# Binder replacements around a phenylalanine on a G2P domain

A phenylalanine on a target loop marked this site, alongside a helical stretch and a strand. The target was the replication-associated protein G2P N-terminal domain-containing protein of Kineobactrum salinum, possibly a single domain of it. All structures and binding changes here were computed, not measured.

Target sequence: MSILPSGELEYDVPKRMQATGTYESKMWVRSQGGDGEGRATELYISGNPAKFLQGHNVFGCELVCDLAAGVVRKILDTVGISSDLTVAQALKGNFSVKRIDITRSFSFASRNEVKAVLSSLAIKSRSRMGRAQTSGGTVYHGKQSRRHTLKFYCKAEELEAGEKHKLPAELEKTPIKEFAETLLRAELTLRSKELIELEKTEGKHFTRRCWMPLL

Starting 91-residue minibinder: MRELLERALALLRRARRAAARGDEDEARRIMQRAIDAIHEAAEEVEREDYPLYYMIRPLENFTREVAMQNRLTERLVDLSVRFAETVLAQL

Predicted complex (target, then binder):
């Protein structure tokens, strides 16, 4: 879940709405603030930006600032509001991040090999938070942590888990499904307390510059 | 933009042949050239045609994800080739 406040800009966006993205993906949008004239000064955005923009989350698509800019542009264009100024602010990193999921996928020869690795991780892996916890085939470290959670899972099984996770029908003819079939996905969720601490030690722009290994 | 994507597809086909020979380092080098061409194609349309931009960027990102895998097999490169073919067919 991400929050994107844009202070000092005025938005004529409905108080709450669900924006529809690529292949019927959804994003929750709230507007906040204002001067009492019915215009908001902040946008709060929650959902999966990569899925909203590209219709799936089998692989990442952008750096954090580019994701934020793309989401904002798509939402504001949908409601007929000029997006250029807000996009420029998002590209500069002028927003708050309350949660970020950092992902890495590892391709194996088969789904069975992925599941064998997961079984091994469930039994043998350890972290500073202790032994791994398992739920629904997913291996967690720090499952209930308020700071960060590391989890490993079979991407193909996640895509089969229900309508919410299913690939859009439009993507069945692309190699995305074949790629996903044999992926071990690792996800590191960083929550607000951890993000605040990282920004103190690594600088304000750490969360905006270092989240995707591009270039 | 179409010329850049056609060049990228040709490069991906060459990378697939290198991967089939087991020359993983050569396949990665060729894939990086393909990624660069796809990136340039996306940049040409970024501010003028966002639907097209969001058709091309997934190809760049997928190809980069494949190139980052610890073992770069012919199968994986073939997925990028097929993805590029699909994108070009829709232009």
């Amino acid at each position: 879940m991400s929050i994107l406040p844009s202070g000092e800009l005025e938005y004529d966006v409905p108080k709450r709405m669900q924006a529809t993205g690529t292949y019927e993906s959804k994003m929750w949008v709230r507007s906040q603030g204002g001067d009492g004239e019915g215009r908001a000064t902040e946008l709060y955005i929650s959902g999966n930006p990569a899925k909203f923009l590209q219709g799936h989350n089998v692989f990442g698509c952008e750096l954090v600032c580019d994701l934020a800019a793309g989401v904002v542009r798509k939402i504001l264009d949908t409601v007929g509001i000029s997006s250029d100024l807000t996009v420029a602010q998002a590209l500069k990193g002028n927003f708050s991040v309350k949660r970020i999921d950092i992902t890495r996928s590892f391709s194996f020869a088969s789904r069975n090999e992925v599941k064998a690795v997961l079984s091994s991780l469930a039994i043998k892996s350890r972290s500073r938070m202790g032994r791994a916890q398992t739920s629904g085939g997913t291996v967690y470290h720090g499952k209930q942590s308020r700071r960060h959670t590391l989890k490993f899972y079979c991407k193909a099984e996640e895509l089969e888990a229900g309508e919410k996770h299913k690939l859009p029908a439009e993507l069945e003819k692309t190699p995305i499904k074949e790629f996903a079939e044999t992926l071990l996905r690792a996800e590191l969720t960083l929550r607000s307390k951890e993000l605040i601490e990282l920004e103190k030690t690594e600088g304000k722009h750490f969360t905006r510059r270092c989240w995707m290994p591009l270039l | 933009m179409r010329e850049l994507l056609e060049r990228a597809l040709a490069l991906l086909r060459r990378a697939r042949r290198a991967a089939a020979r087991g020359d993983e380092d050569e396949a990665r080098r060729i894939m990086q050239r393909a990624i660069d061409a796809i990136h340039e194609a996306a940049e040409e349309v970024e501010r003028e045609d966002y639907p097209l931009y969001y058709m091309i960027r997934p190809l760049e990102n997928f190809t980069r994800e494949v190139a980052m895998q610890n073992r770069l097999t012919e199968r994986l490169v073939d997925l990028s080739v097929r993805f590029a073919e699909t994108v070009l067919a829709q232009l």

The binder's third and fourth helices faced target Phe59 and Phe179, while the loop between those helices reached the target's strand.

## The rim and the strand

The first design combined Y54W and T86V. Binder Tyr54 had grazed target Leu53, and Thr86 had no steady partner. The model showed a large gain in affinity over the starting binder. Trp54 rested against target Leu53, and Val86 against Lys173 and Thr174, suggesting that added nonpolar surface suited the rim. Both replacements were kept.

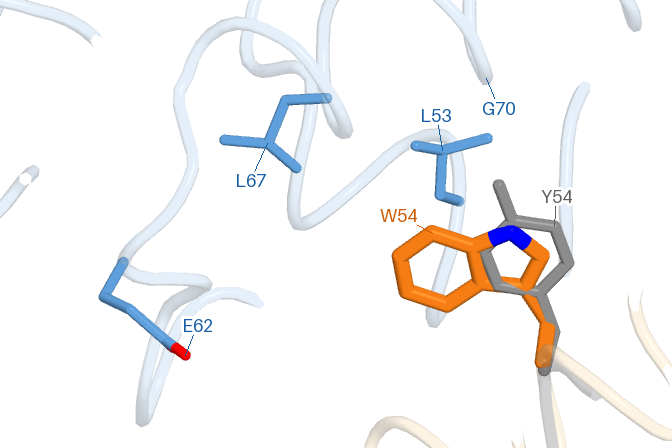
Y54W near target Leu53 and Glu62, with the old side chain gray, the new one orange and target residues blue. Throughout, dashed lines are the polar contacts of just the one model drawn; only those that persist from model to model count as bonds in the text.

R64L changed a residue with no steady contact, while Q69E changed one that hydrogen-bonded to the backbone of target Ser105 and Ser107. Predicted recognition was far poorer than in the best design so far. Leu64 found no partner, and Glu69 lost those bonds, perhaps because a carboxylate cannot donate hydrogen bonds as an amide does.

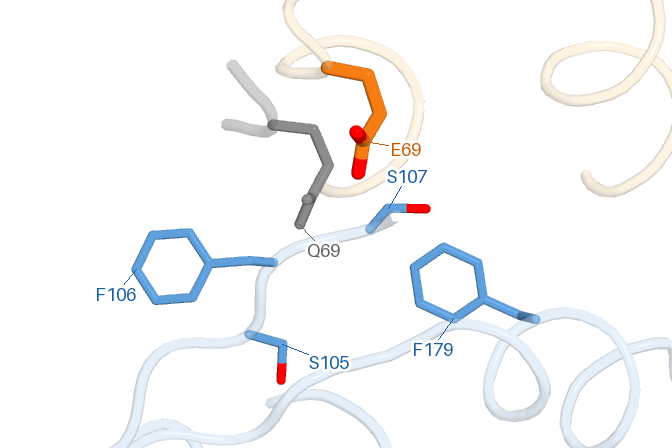
Q69E beside target Ser105, Phe106 and Ser107.

## The aromatic patch and its borders

F62L and R75F replaced binder Phe62, which lay against target Phe59 and Phe179, and Arg75, which brushed Glu178 and its neighbors. The pair was predicted to reduce affinity. Leu62 still reached both rings, and Phe75 met target Glu178 and Thr182, but binder Leu79 lost contact with Glu178. The fourth helix may have fitted less well.

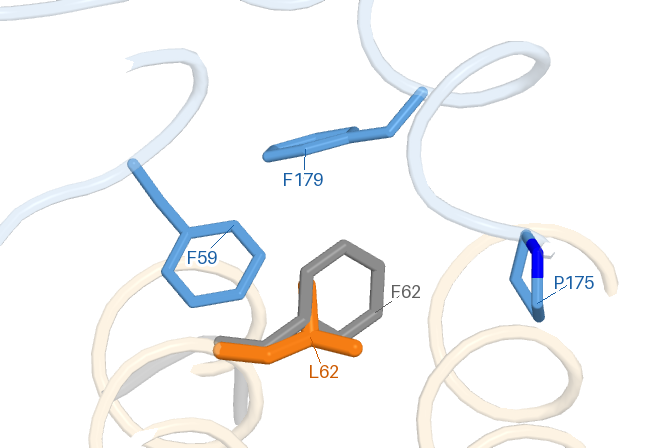
F62L among target Phe59, Pro175 and Phe179.

Q69N shortened the strand-binding glutamine, and R82K replaced an arginine salt-bridged to target Glu178. This binder was predicted to stick far worse than the best design so far. Asn69 touched target Ser107 without the backbone bonds, and Lys82 only skimmed Glu178. Both kept their general chemistry but apparently lacked the reach.

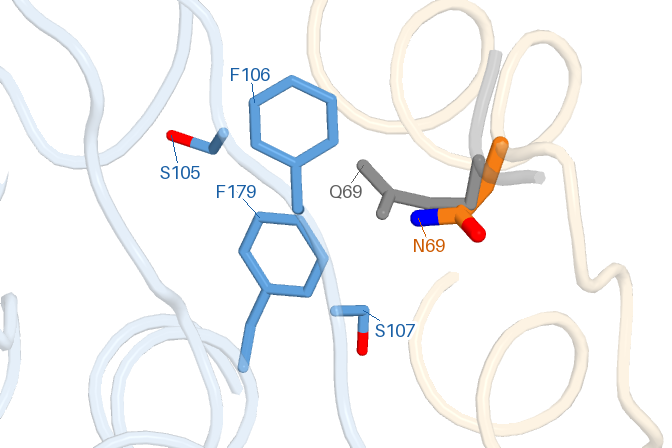
Q69N beside target Ser105 and Ser107.

F62V and L79V shrank two binder residues that shared target Phe179, with Leu79 also touching Pro175 and Glu178. The variant performed far worse in the model. Val62 lost target Phe179 and Val79 lost Glu178, so the valines probably underfilled the patch.

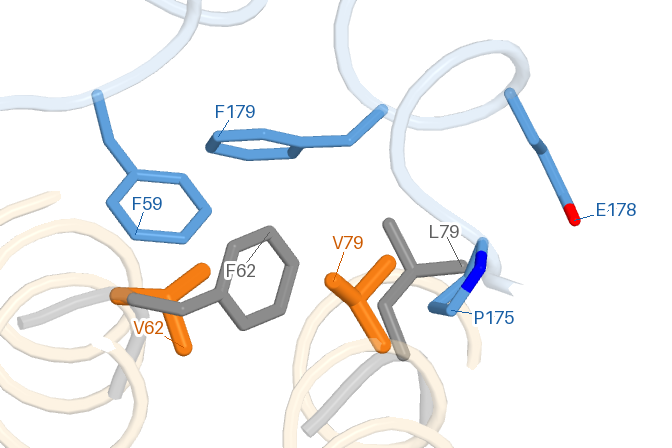
L79V and F62V facing target Phe59, Pro175, Glu178 and Phe179.

R57H replaced the salt-bridge partner of target Glu62, and F62D put a charge where Phe62 had met the two target rings. The binder was expected to bind much less tightly. It could not be placed reliably, leaving its contacts unknown, though burying aspartate among aromatics would plausibly be costly.

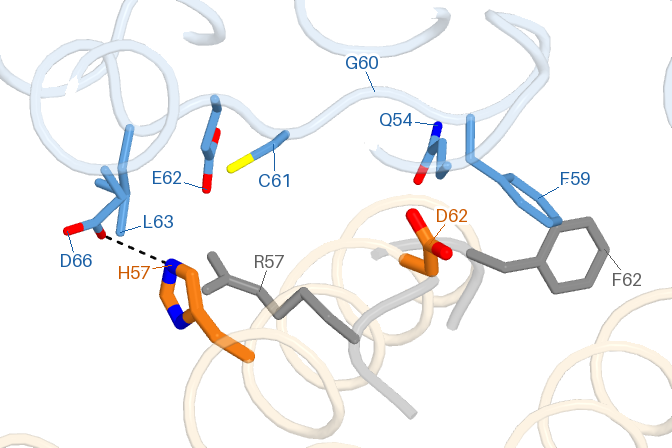
F62D and R57H with target Phe59, Cys61 and Glu62.

## The target's phenylalanine loop and adjoining strand

N61K and R75N replaced binder Asn61, which lay along target Phe59, Gly60 and Cys61, and the lightly engaged Arg75. A large loss in affinity was predicted relative to the best design so far. Lys61 gained a salt bridge to target Glu62 but left Gly60, while Asn75 had no lasting contact. A compact residue may have suited this loop better.

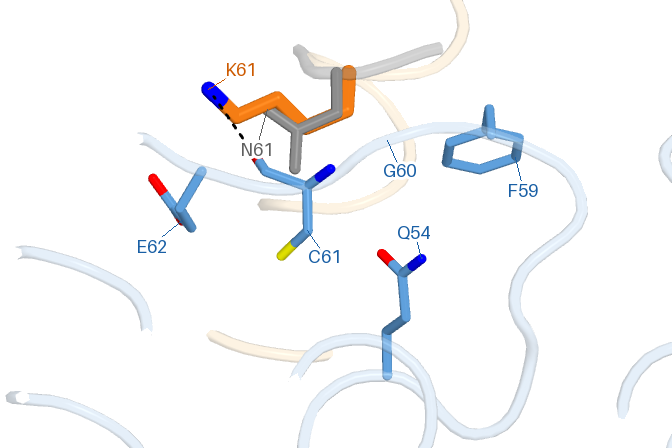
N61K along target Phe59, Gly60, Cys61 and Glu62.

E65F and M68D changed binder Glu65, which lay across target Phe59 and Phe179, and Met68, whose backbone hydrogen-bonded to target Arg104. Computed recognition was far poorer. No dependable binding arrangement emerged, so the cause remained unclear.

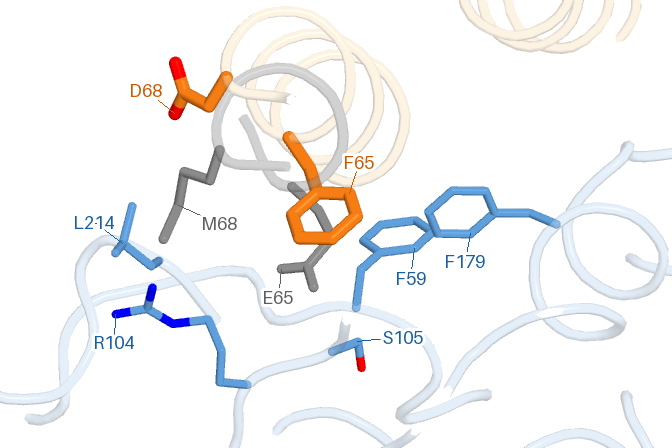
E65F and M68D near target Phe59, Arg104 and Phe179.

N61R lengthened the residue lying along the target loop, and F83V removed a ring touching target Phe59, Thr174, Pro175 and Ile176. Together they were predicted to reduce affinity sharply. The binder shifted, and Val83 retained only Pro175. Like lysine, Arg61 paired with target Glu62 and left Gly60, so lost close fit may have outweighed the charge pairing.

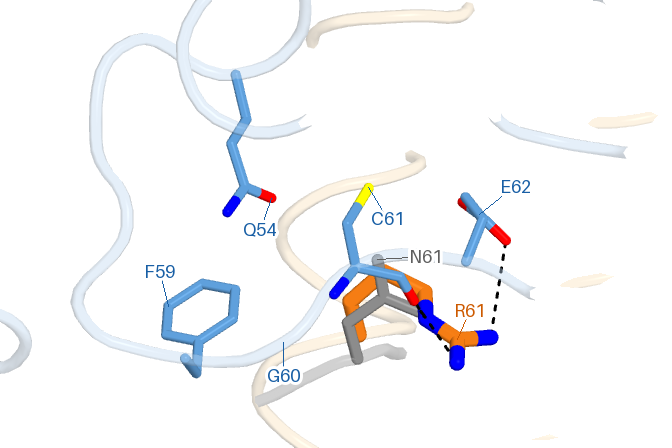
N61R beside target Phe59, Gly60 and Glu62.

Y53E altered a binder residue with no steady contact, and F62Q made the partner of target Phe59 and Phe179 polar. The modelled binder stuck far worse than the best design so far. Glu53 stayed unengaged, while Gln62 touched both rings, probably a poor setting for an amide.

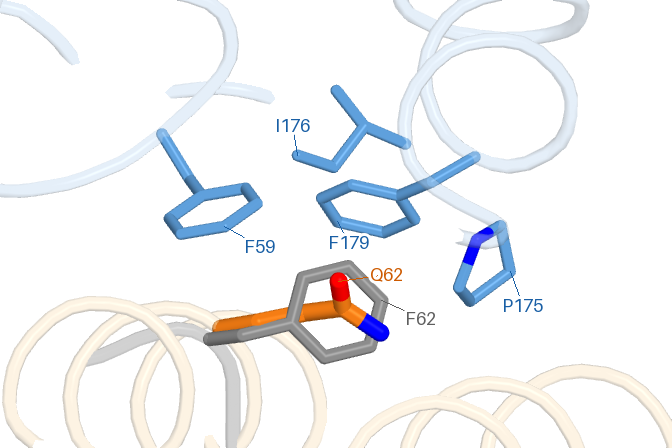
F62Q among target Phe59, Ile176 and Phe179.

Q69L and R82Y replaced the glutamine bonded to the target strand and the arginine paired with target Glu178. Predicted performance was far worse, and the binder's placement was uncertain. Leucine cannot make side-chain hydrogen bonds, nor tyrosine a salt bridge, which may explain the loss.

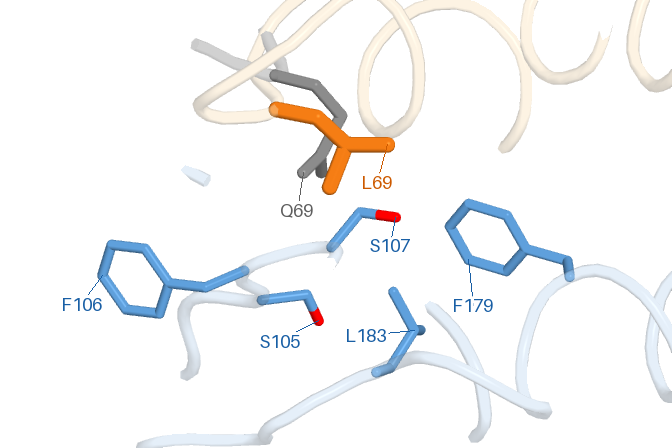
Q69L near target Ser105 and Ser107.

F62M and E65T changed two residues that each contacted target Phe59 and Phe179. The binder was expected to bind about as tightly as the best design so far, which stayed in place. Met62 reached both rings, while Thr65 and binder Val66 touched Phe179. A long, flexible nonpolar chain could apparently stand in for phenylalanine, at least alongside Thr65.

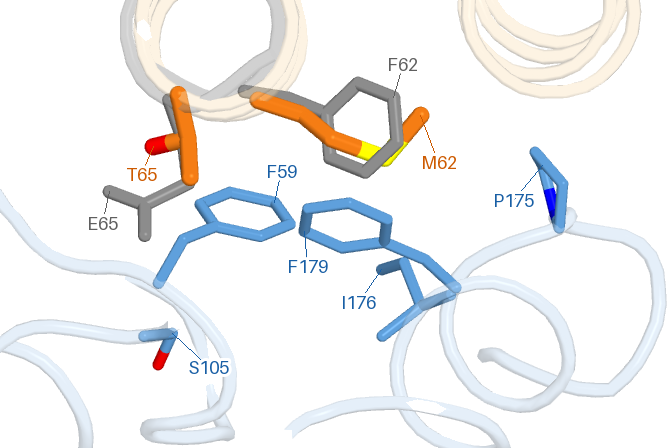
F62M and E65T facing target Phe59 and Phe179.

## The periphery and the third helix

E46R reversed the charge of a binder residue that grazed target Arg73, and M55E changed one with no steady contact. The model showed a gain in affinity over the best design so far, and both were carried forward. Arg46 formed a salt bridge with target Asp66, and binder Tyr50 hydrogen-bonded to the backbone of target Gly70. These contacts may have helped, though an indirect contribution from the unengaged Glu55 could not be excluded.

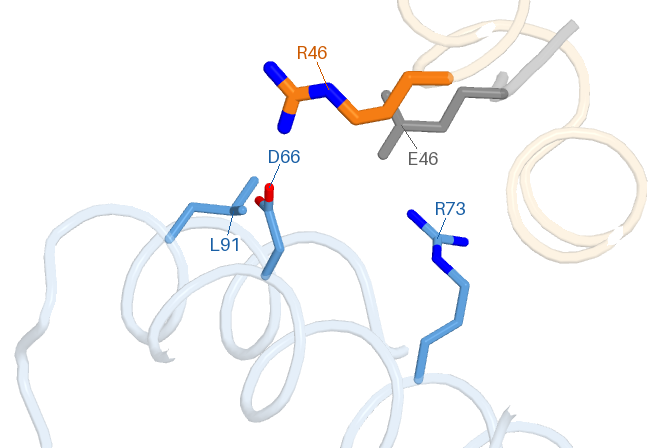
E46R near target Asp66 and Arg73.

P58N replaced a proline resting against target Phe59, and Q90E a glutamine just reaching target Lys173. Predicted recognition improved over the best design so far, and both were kept. Asn58 hydrogen-bonded to target His56 and the backbone of Gln54 and touched Leu171, while Glu90 formed a salt bridge with Lys173. These bonds plausibly outweighed the loss of Tyr50's contacts and of Arg46's salt bridge, with Arg46 now near the like-charged target Arg73.

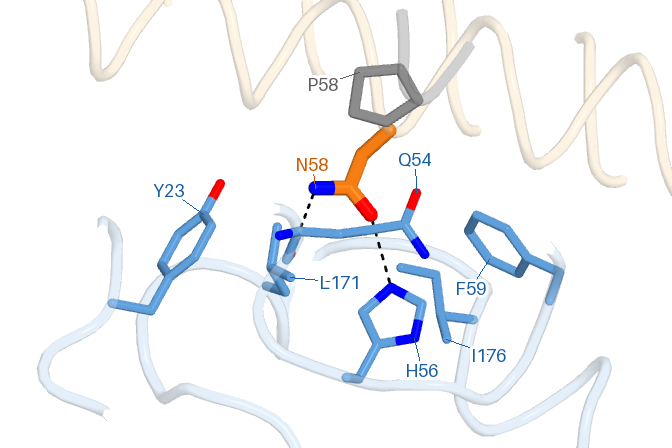
P58N among target Gln54, His56 and Leu171.

E65M and R75E replaced the glutamate across the two target rings and the arginine brushing target Ser107 and Thr182. They were predicted to reduce affinity and were dropped. Met65 kept both ring contacts, Glu75 had no partner, and binder Asn61 lost a hydrogen bond to target Gln54. Repulsion between Glu75 and target Glu178 was possible, but the contacts did not settle the cause.

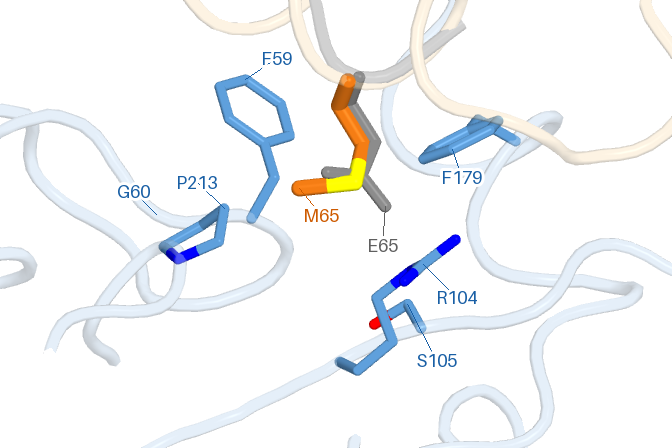
E65M near target Phe59 and Phe179.

## What the target favored

The best design overall carried E46R, Y54W, M55E, P58N, T86V and Q90E. It was predicted to bind far better than the start, with a confidently modelled interface.

Final sequence: MRELLERALALLRRARRAAARGDEDEARRIMQRAIDAIHEAAEEVRREDYPLYWEIRNLENFTREVAMQNRLTERLVDLSVRFAEVVLAEL

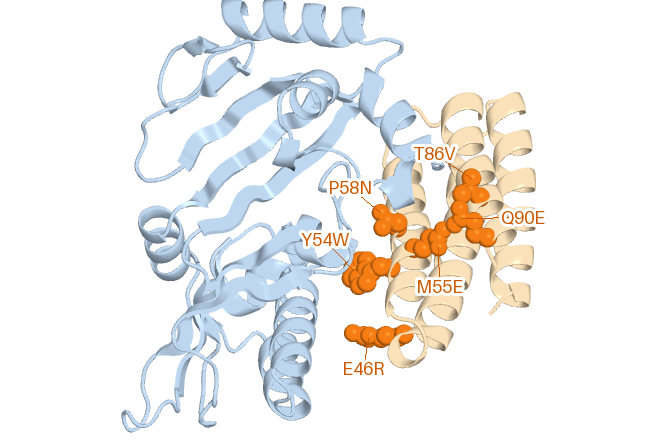
The final complex, with the target pale blue, the binder pale orange and changed side chains as orange spheres.

Replacements always came in pairs, so individual preferences remained inferences. The predictions favored large nonpolar side chains at binder positions 62, 79 and 83, covering target Phe59, Pro175, Ile176 and Phe179. Around these, they favored Gln69 for the target strand, compact Asn61 along the loop, and Arg57 and Arg82 opposite target Glu62 and Glu178. At the rim, gains came with nonpolar Trp54 and Val86, hydrogen-bonding Asn58 and acidic Glu90, while the role of Arg46 and Glu55 was less clear.

The predictions argued against small or polar residues at binder position 62, valine at 79 or 83, and long basic chains at 61. Every design that replaced Gln69, Arg82 or even the lightly engaged Arg75 was also predicted to bind more weakly.